The target is a Bacillaceae type II toxin-antitoxin antitoxin of the prevent-host-death family: MDKPAFTIDQIIKASDLVRKFSEIRKKAKDTPYFITDNGNVETVLLSYDKYEELYQTFLMFKEMEKRMEELEQQITDYRMERSEKNPDELIDWRSIRRTANKD

The starting design is a 71-residue minibinder: SSSFSFDASSQEEFVEQAADYVIRMARENGLEEEAEVLESAADDADDDEELLEVLRYAKEVPEQILRRILS

The site is mainly a helical stretch of the target, with nonpolar Met60, Phe61, Met64, Met68, Leu71 and Ile75 among charged residues such as Glu53, Glu65 and Arg79. The binder meets it with its first and third helices. All structures here are modeled, so every effect on binding is a prediction, not a measurement.

Each variant is built on and compared with the incumbent, the best design so far. Mutated residues are the binder's, and the partners they touch are the target's.

## Variant 1

Gln11 hydrogen-bonds to Glu70 and touches Leu71, while Asp48 contacts Leu71 and Ile75. What do Gln11→Leu and Asp48→Glu do together?

Result: A predicted loss, with no reliable placement of the binder. Leucine cannot make the side-chain hydrogen bond, which may contribute.

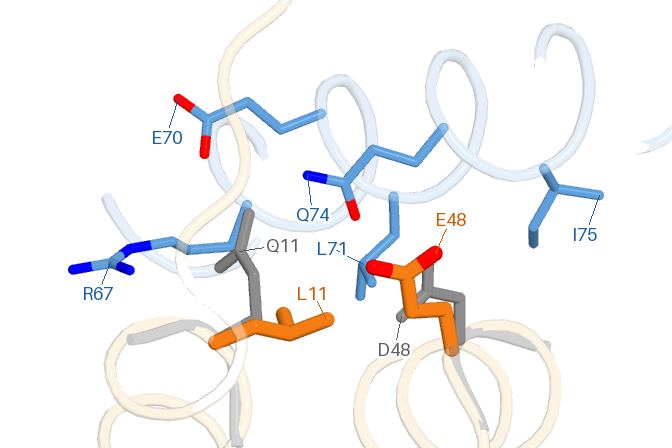
Gln11→Leu and Asp48→Glu, overlaid on the earlier pose near target Glu70, Leu71 and Ile75, with old side chains gray, new ones orange and target residues blue. Throughout, dashed lines are the polar contacts of just the one model drawn; the text goes by what most predictions agree on, which may be fewer bonds.

## Variant 2

Phe4 rests against Gln56 and Leu59, and Glu28 lies near the like-charged Glu53. How do Phe4→Gln and Glu28→Arg fare?

Result: The pair is computed to be favorable and is carried forward. Gln4 only grazes Gln56, while Arg28 forms a salt bridge with Glu53. Turning repulsion into attraction is a plausible reason, though neither mutation is tested alone.

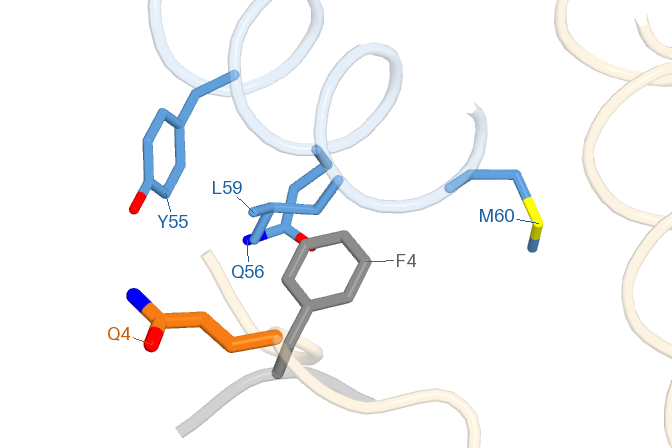
Phe4→Gln beside target Gln56 and Leu59.

## Variant 3

Leu55 contacts Met64, Arg67 and Met68. Arg56 also touches Met68 and sits near the like-charged Lys102. What follows from Leu55→Ile with Arg56→Leu?

Result: This is computed to be unfavorable, and the binding mode becomes uncertain. Isoleucine branches closer to the backbone and may fit the methionines poorly, but either mutation could be responsible.

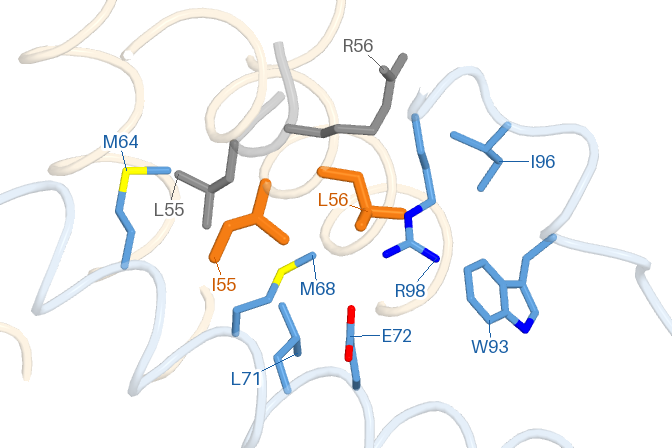
Leu55→Ile and Arg56→Leu near target Met64 and Met68.

## Variant 4

Phe6, in a loop, touches Met60. What does Phe6→Leu change?

Result: The prediction is about level, so the incumbent stays. Leu6 instead contacts Glu70 and makes a backbone hydrogen bond to Gln74, suggesting a loop with no fixed seat.

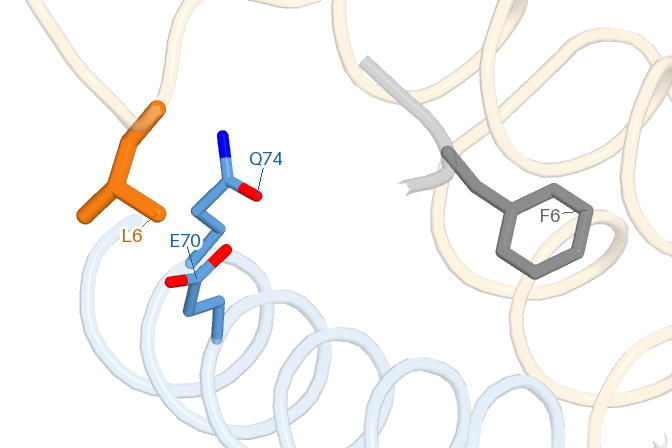
Phe6→Leu near target Glu70 and Gln74, with the old binder overlaid on the new pose.

## Variant 5

Ser1 has no consistent partner. Does Ser1→Gln matter?

Result: It is computed to be neutral and is not kept. Gln1 finds no partner either.

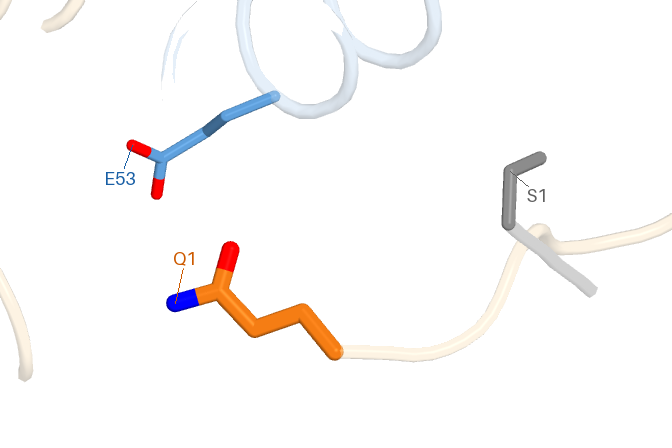
Ser1→Gln and target Glu53, with the old binder overlaid on the new pose.

## Variant 6

Phe6 touches Met60. Tyr21 lies against Gln56, Thr57 and Met60, hydrogen-bonding to Thr57's side chain and backbone. What about Phe6→Val with Tyr21→Asp?

Result: A predicted loss, without a dependable pose. Position 6 has already tolerated leucine, so suspicion falls on Asp21, which lacks the ring's surface and reach.

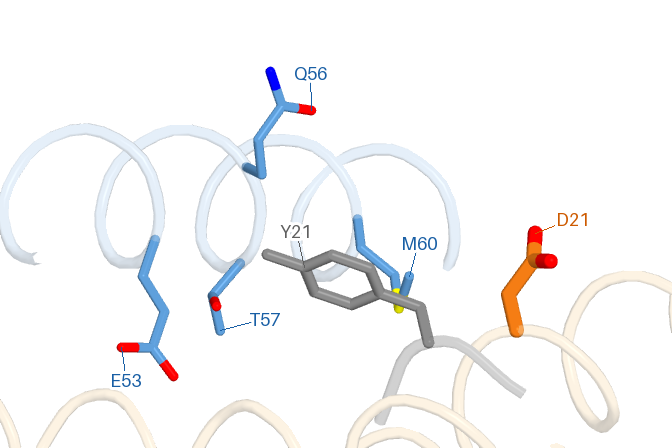
Tyr21→Asp beside target Gln56, Thr57 and Met60.

## Variant 7

Val22 just brushes Met64. What does the extra carbon of Val22→Ile do?

Result: No clear change is predicted, and valine stays. Ile22 reaches both Met60 and Met64, so added contact need not mean a gain.

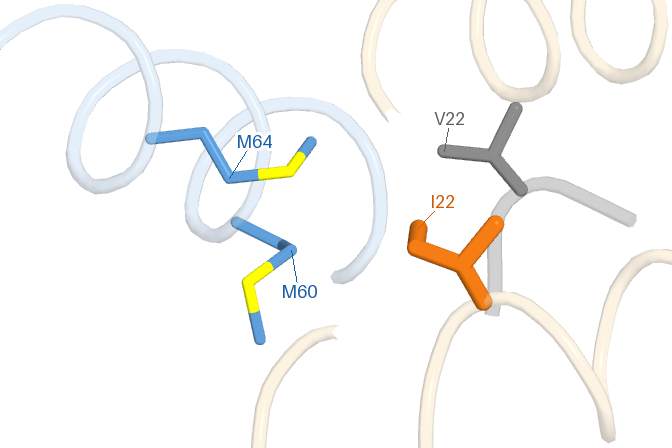
Val22→Ile beside target Met60 and Met64.

## Variant 8

Leu55 sits against Met64, Arg67 and Met68, while binder Arg67 grazes Asp2. How does Leu55→Asp with Arg67→Tyr compare?

Result: It is computed to be strongly unfavorable, and no trustworthy pose emerges. Burying a carboxylate against methionines is probably costly, although Tyr67 may share the blame.

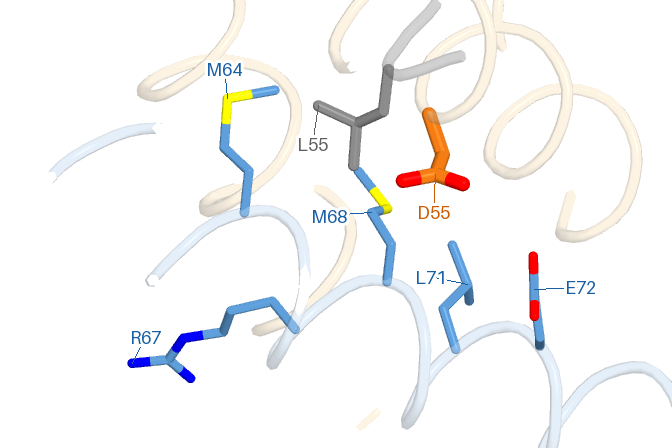
Leu55→Asp near target Met64, Arg67 and Met68.

## Variant 9

Asp48 contacts Leu71 and Ile75, and the terminal Ser71 has no regular partner. What comes of Asp48→Lys with Ser71→Gln?

Result: A large predicted gain, and both mutations join the incumbent. The binder repositions, with Gln71 lying along Ala5, Phe6 and Thr7, while Lys48 holds no lasting contact. The longer glutamine may anchor the tail, but the two effects cannot be separated.

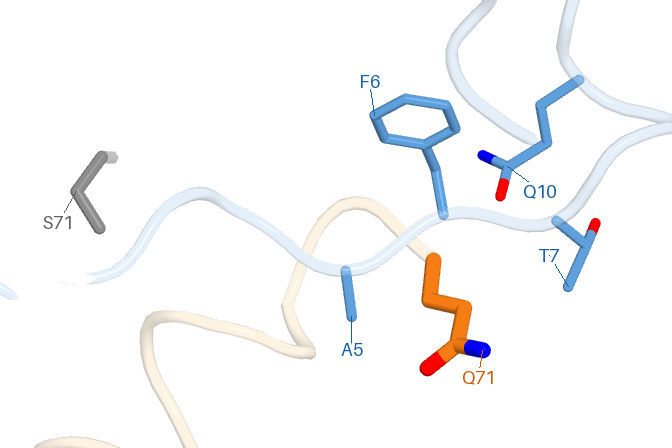
Ser71→Gln beside target Ala5, Phe6 and Thr7, with the old binder overlaid on the new pose.

## Variant 10

Pro62, within the third helix, contacts Phe61. What happens with Pro62→Ala?

Result: This is computed to be favorable and is adopted. Ala62 lightly touches Thr57, Phe61 and Met64. The binder moves again, bringing its Phe14 onto Met60 and Glu63. Alanine restores the backbone hydrogen-bond donor that proline lacks, perhaps letting the helix settle better.

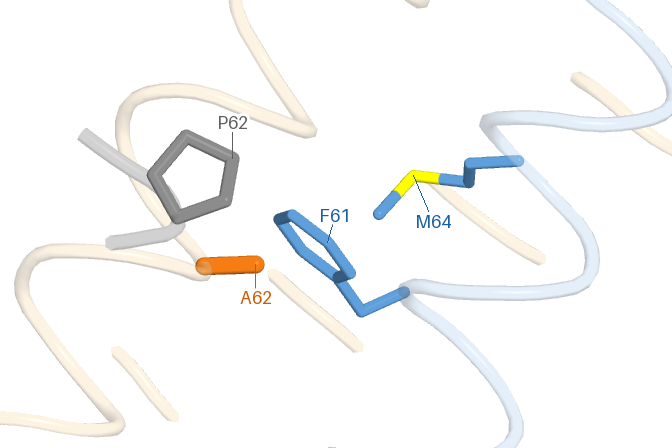
Pro62→Ala near target Phe61 and Met64.

## Variant 11

Phe6 now has no stable partner. Does a charge, Phe6→Lys, make a difference?

Result: The predicted effect is negligible, and the incumbent stands. Lys6 also stays free of the target.

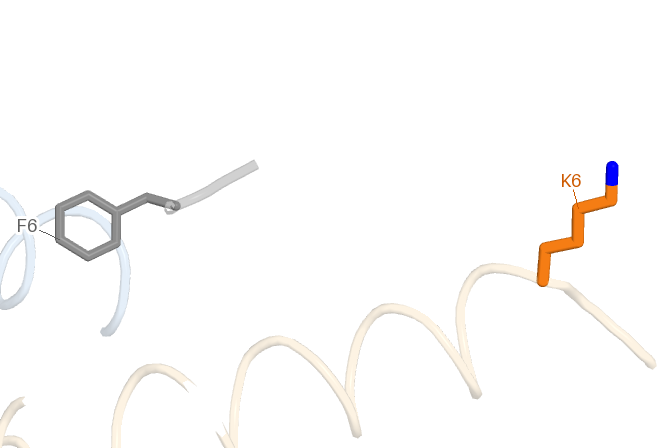
Phe6→Lys, with the old binder overlaid on the new pose and no target residue close enough to draw.

## Variant 12

Lys48 now lies against Leu71, Gln74 and Ile75, and Ile65 grazes Thr57. How do Lys48→Met and Ile65→Asn fare?

Result: A large predicted loss. Met48 keeps those partners and adds Tyr78, but Asn65 leaves the target, and binder Ala18 and Val22 lose Met64. A polar residue at 65 may disturb the packing between the binder's helices, though it is not tested alone.

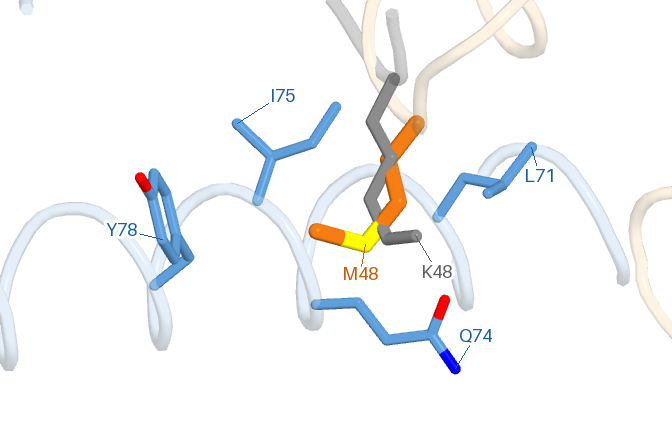
Lys48→Met beside target Leu71, Gln74, Ile75 and Tyr78.

## Variant 13

Asp46, in a loop, makes no persistent contact. What does Asp46→Glu do?

Result: It is computed to be neutral and is dropped. Glu46 keeps the charge and gains no partner.

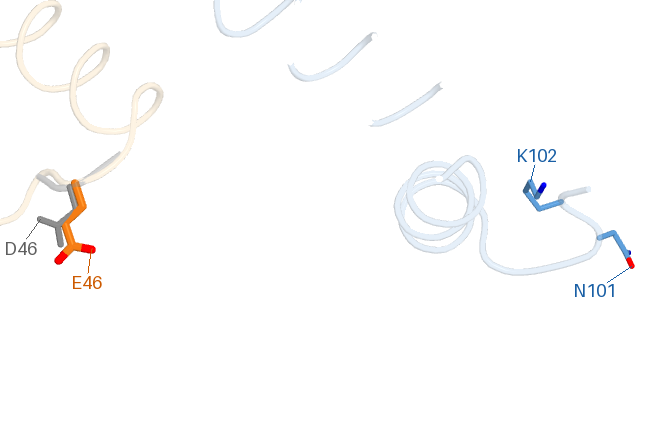
Asp46→Glu with target Asn101 and Lys102.

## Variant 14

Ala8 is another loop residue without a partner. What about the much larger side chain of Ala8→Tyr?

Result: The prediction hardly moves, so alanine remains. The ring finds no regular contact.

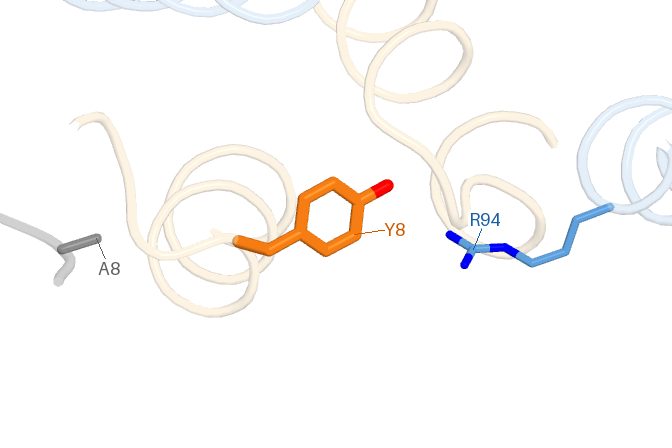
Ala8→Tyr and target Arg94, with the old binder overlaid on the new pose.

## Variant 15

Binder Arg67 now makes a salt bridge with Asp2 and a backbone hydrogen bond with Ala5. Leu70 contacts Pro4, Pro32 and Phe34, and its backbone bonds to Gln10. What follows from Arg67→His with Leu70→Tyr?

Result: The pair is computed to be unfavorable. His67 loses both partners, and Tyr70 loses Pro32. Either change could loosen the hold on the target's N-terminal region.

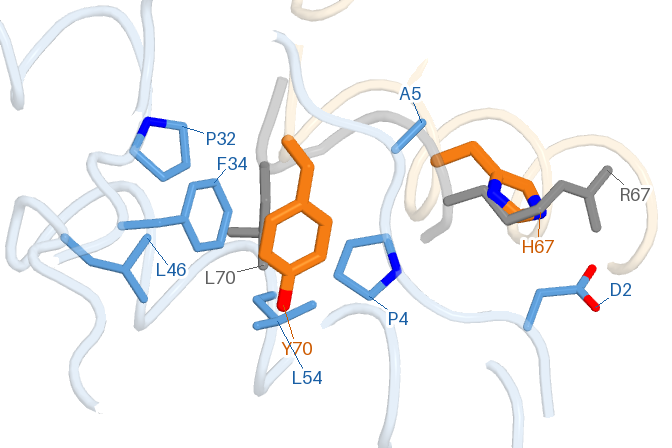
Arg67→His and Leu70→Tyr near target Asp2, Pro4, Ala5, Pro32 and Phe34.

## Variant 16

Phe14 spans Met60, Glu63, Met64 and Arg67. How does Phe14→Met compare?

Result: A predicted loss. Met14 retains only Arg67, suggesting that a slim, flexible chain cannot cover this patch as the ring does.

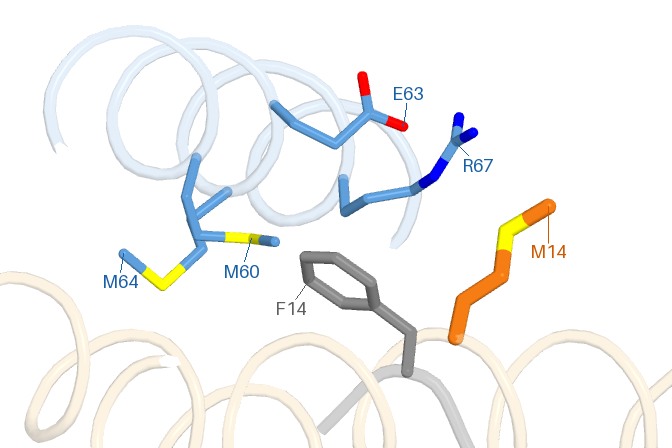
Phe14→Met beside target Met60, Glu63, Met64 and Arg67.

## Variant 17

Gln11 now hydrogen-bonds to Arg67 and touches Leu71, which Leu51 also brushes. What do Gln11→Arg and Leu51→Ile do?

Result: Together they are computed to be unfavorable. Arg11 bonds to Gln74 instead, and Ile51 rests on Leu71. Arginine cannot accept a hydrogen bond from target Arg67 and may repel it, though Ile51 could also contribute.

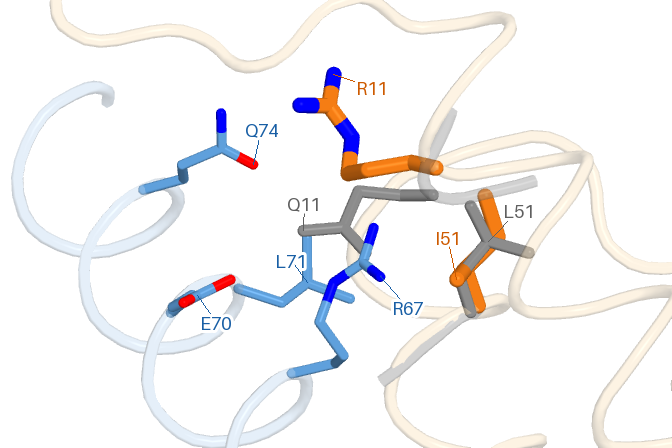
Gln11→Arg and Leu51→Ile near target Arg67, Leu71 and Gln74.

## Variant 18

Leu51 grazes Leu71, and Leu70 nestles among Pro4, Pro32 and Phe34. What comes of Leu51→Val with Leu70→Gly?

Result: A predicted loss. Val51 contacts Leu71, but Gly70 keeps only the backbone bond to Gln10. The vacated nonpolar patch is a likely cause, though not an isolated one.

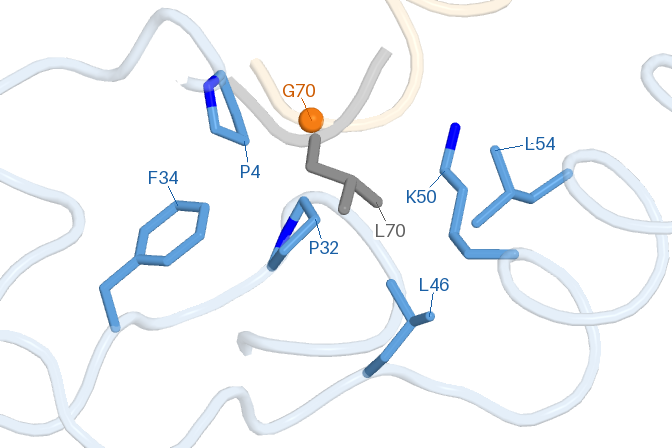
Leu70→Gly near target Pro4, Pro32 and Phe34.

## Variant 19

Gln11 bonds to Arg67 and touches Leu71. What does the shorter amide of Gln11→Asn do?

Result: It is computed to be about even and is not adopted. Asn11 keeps both partners and adds a hydrogen bond to Gln74, so either amide seems to serve.

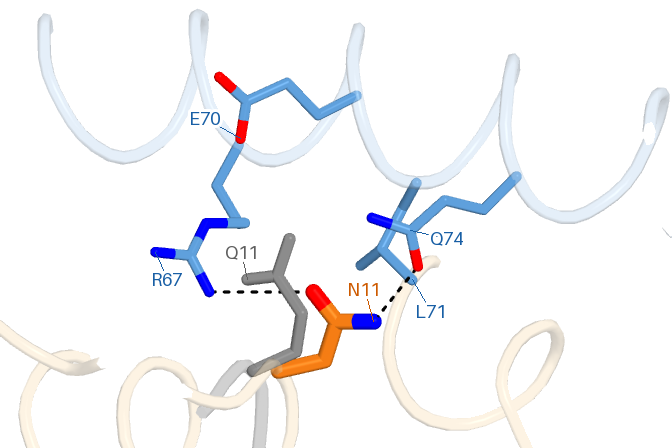
Gln11→Asn near target Arg67, Leu71 and Gln74.

## What this target wants

The best design is variant 10, carrying Phe4→Gln, Glu28→Arg, Asp48→Lys, Pro62→Ala and Ser71→Gln. It is a large predicted gain over the start, with a confidently modeled interface: SSSQSFDASSQEEFVEQAADYVIRMARRNGLEEEAEVLESAADDADDKEELLEVLRYAKEVAEQILRRILQ

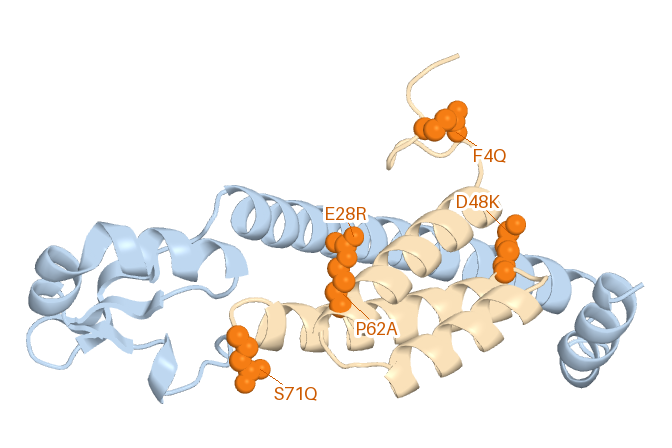
The final complex, with the target pale blue, the binder pale orange and side chains that differ from the start as orange spheres.

The predictions favor nonpolar cover for the target's methionines: binder Phe14 over Met60 and Met64, Tyr21 over Met60 with hydrogen bonds to Thr57, and Leu55 and the untested Leu52 around Met68. Around this core they favor an amide at binder position 11, and binder Arg28 and Arg67 opposite target Glu53 and Asp2. In the third helix and tail they favor Lys48, Ala62, Leu70 and Gln71. Only the preferences at 14 and 62 are shown by single mutations, while the rest are inferred largely from pairs.

The predictions argue against proline at binder position 62 and methionine at 14 and, less certainly, against aspartate at 21 or 55, glutamate at 28, asparagine at 65, and glycine or tyrosine at 70. The changes tried singly at loop positions 1, 6, 8 and 46 make little computed difference.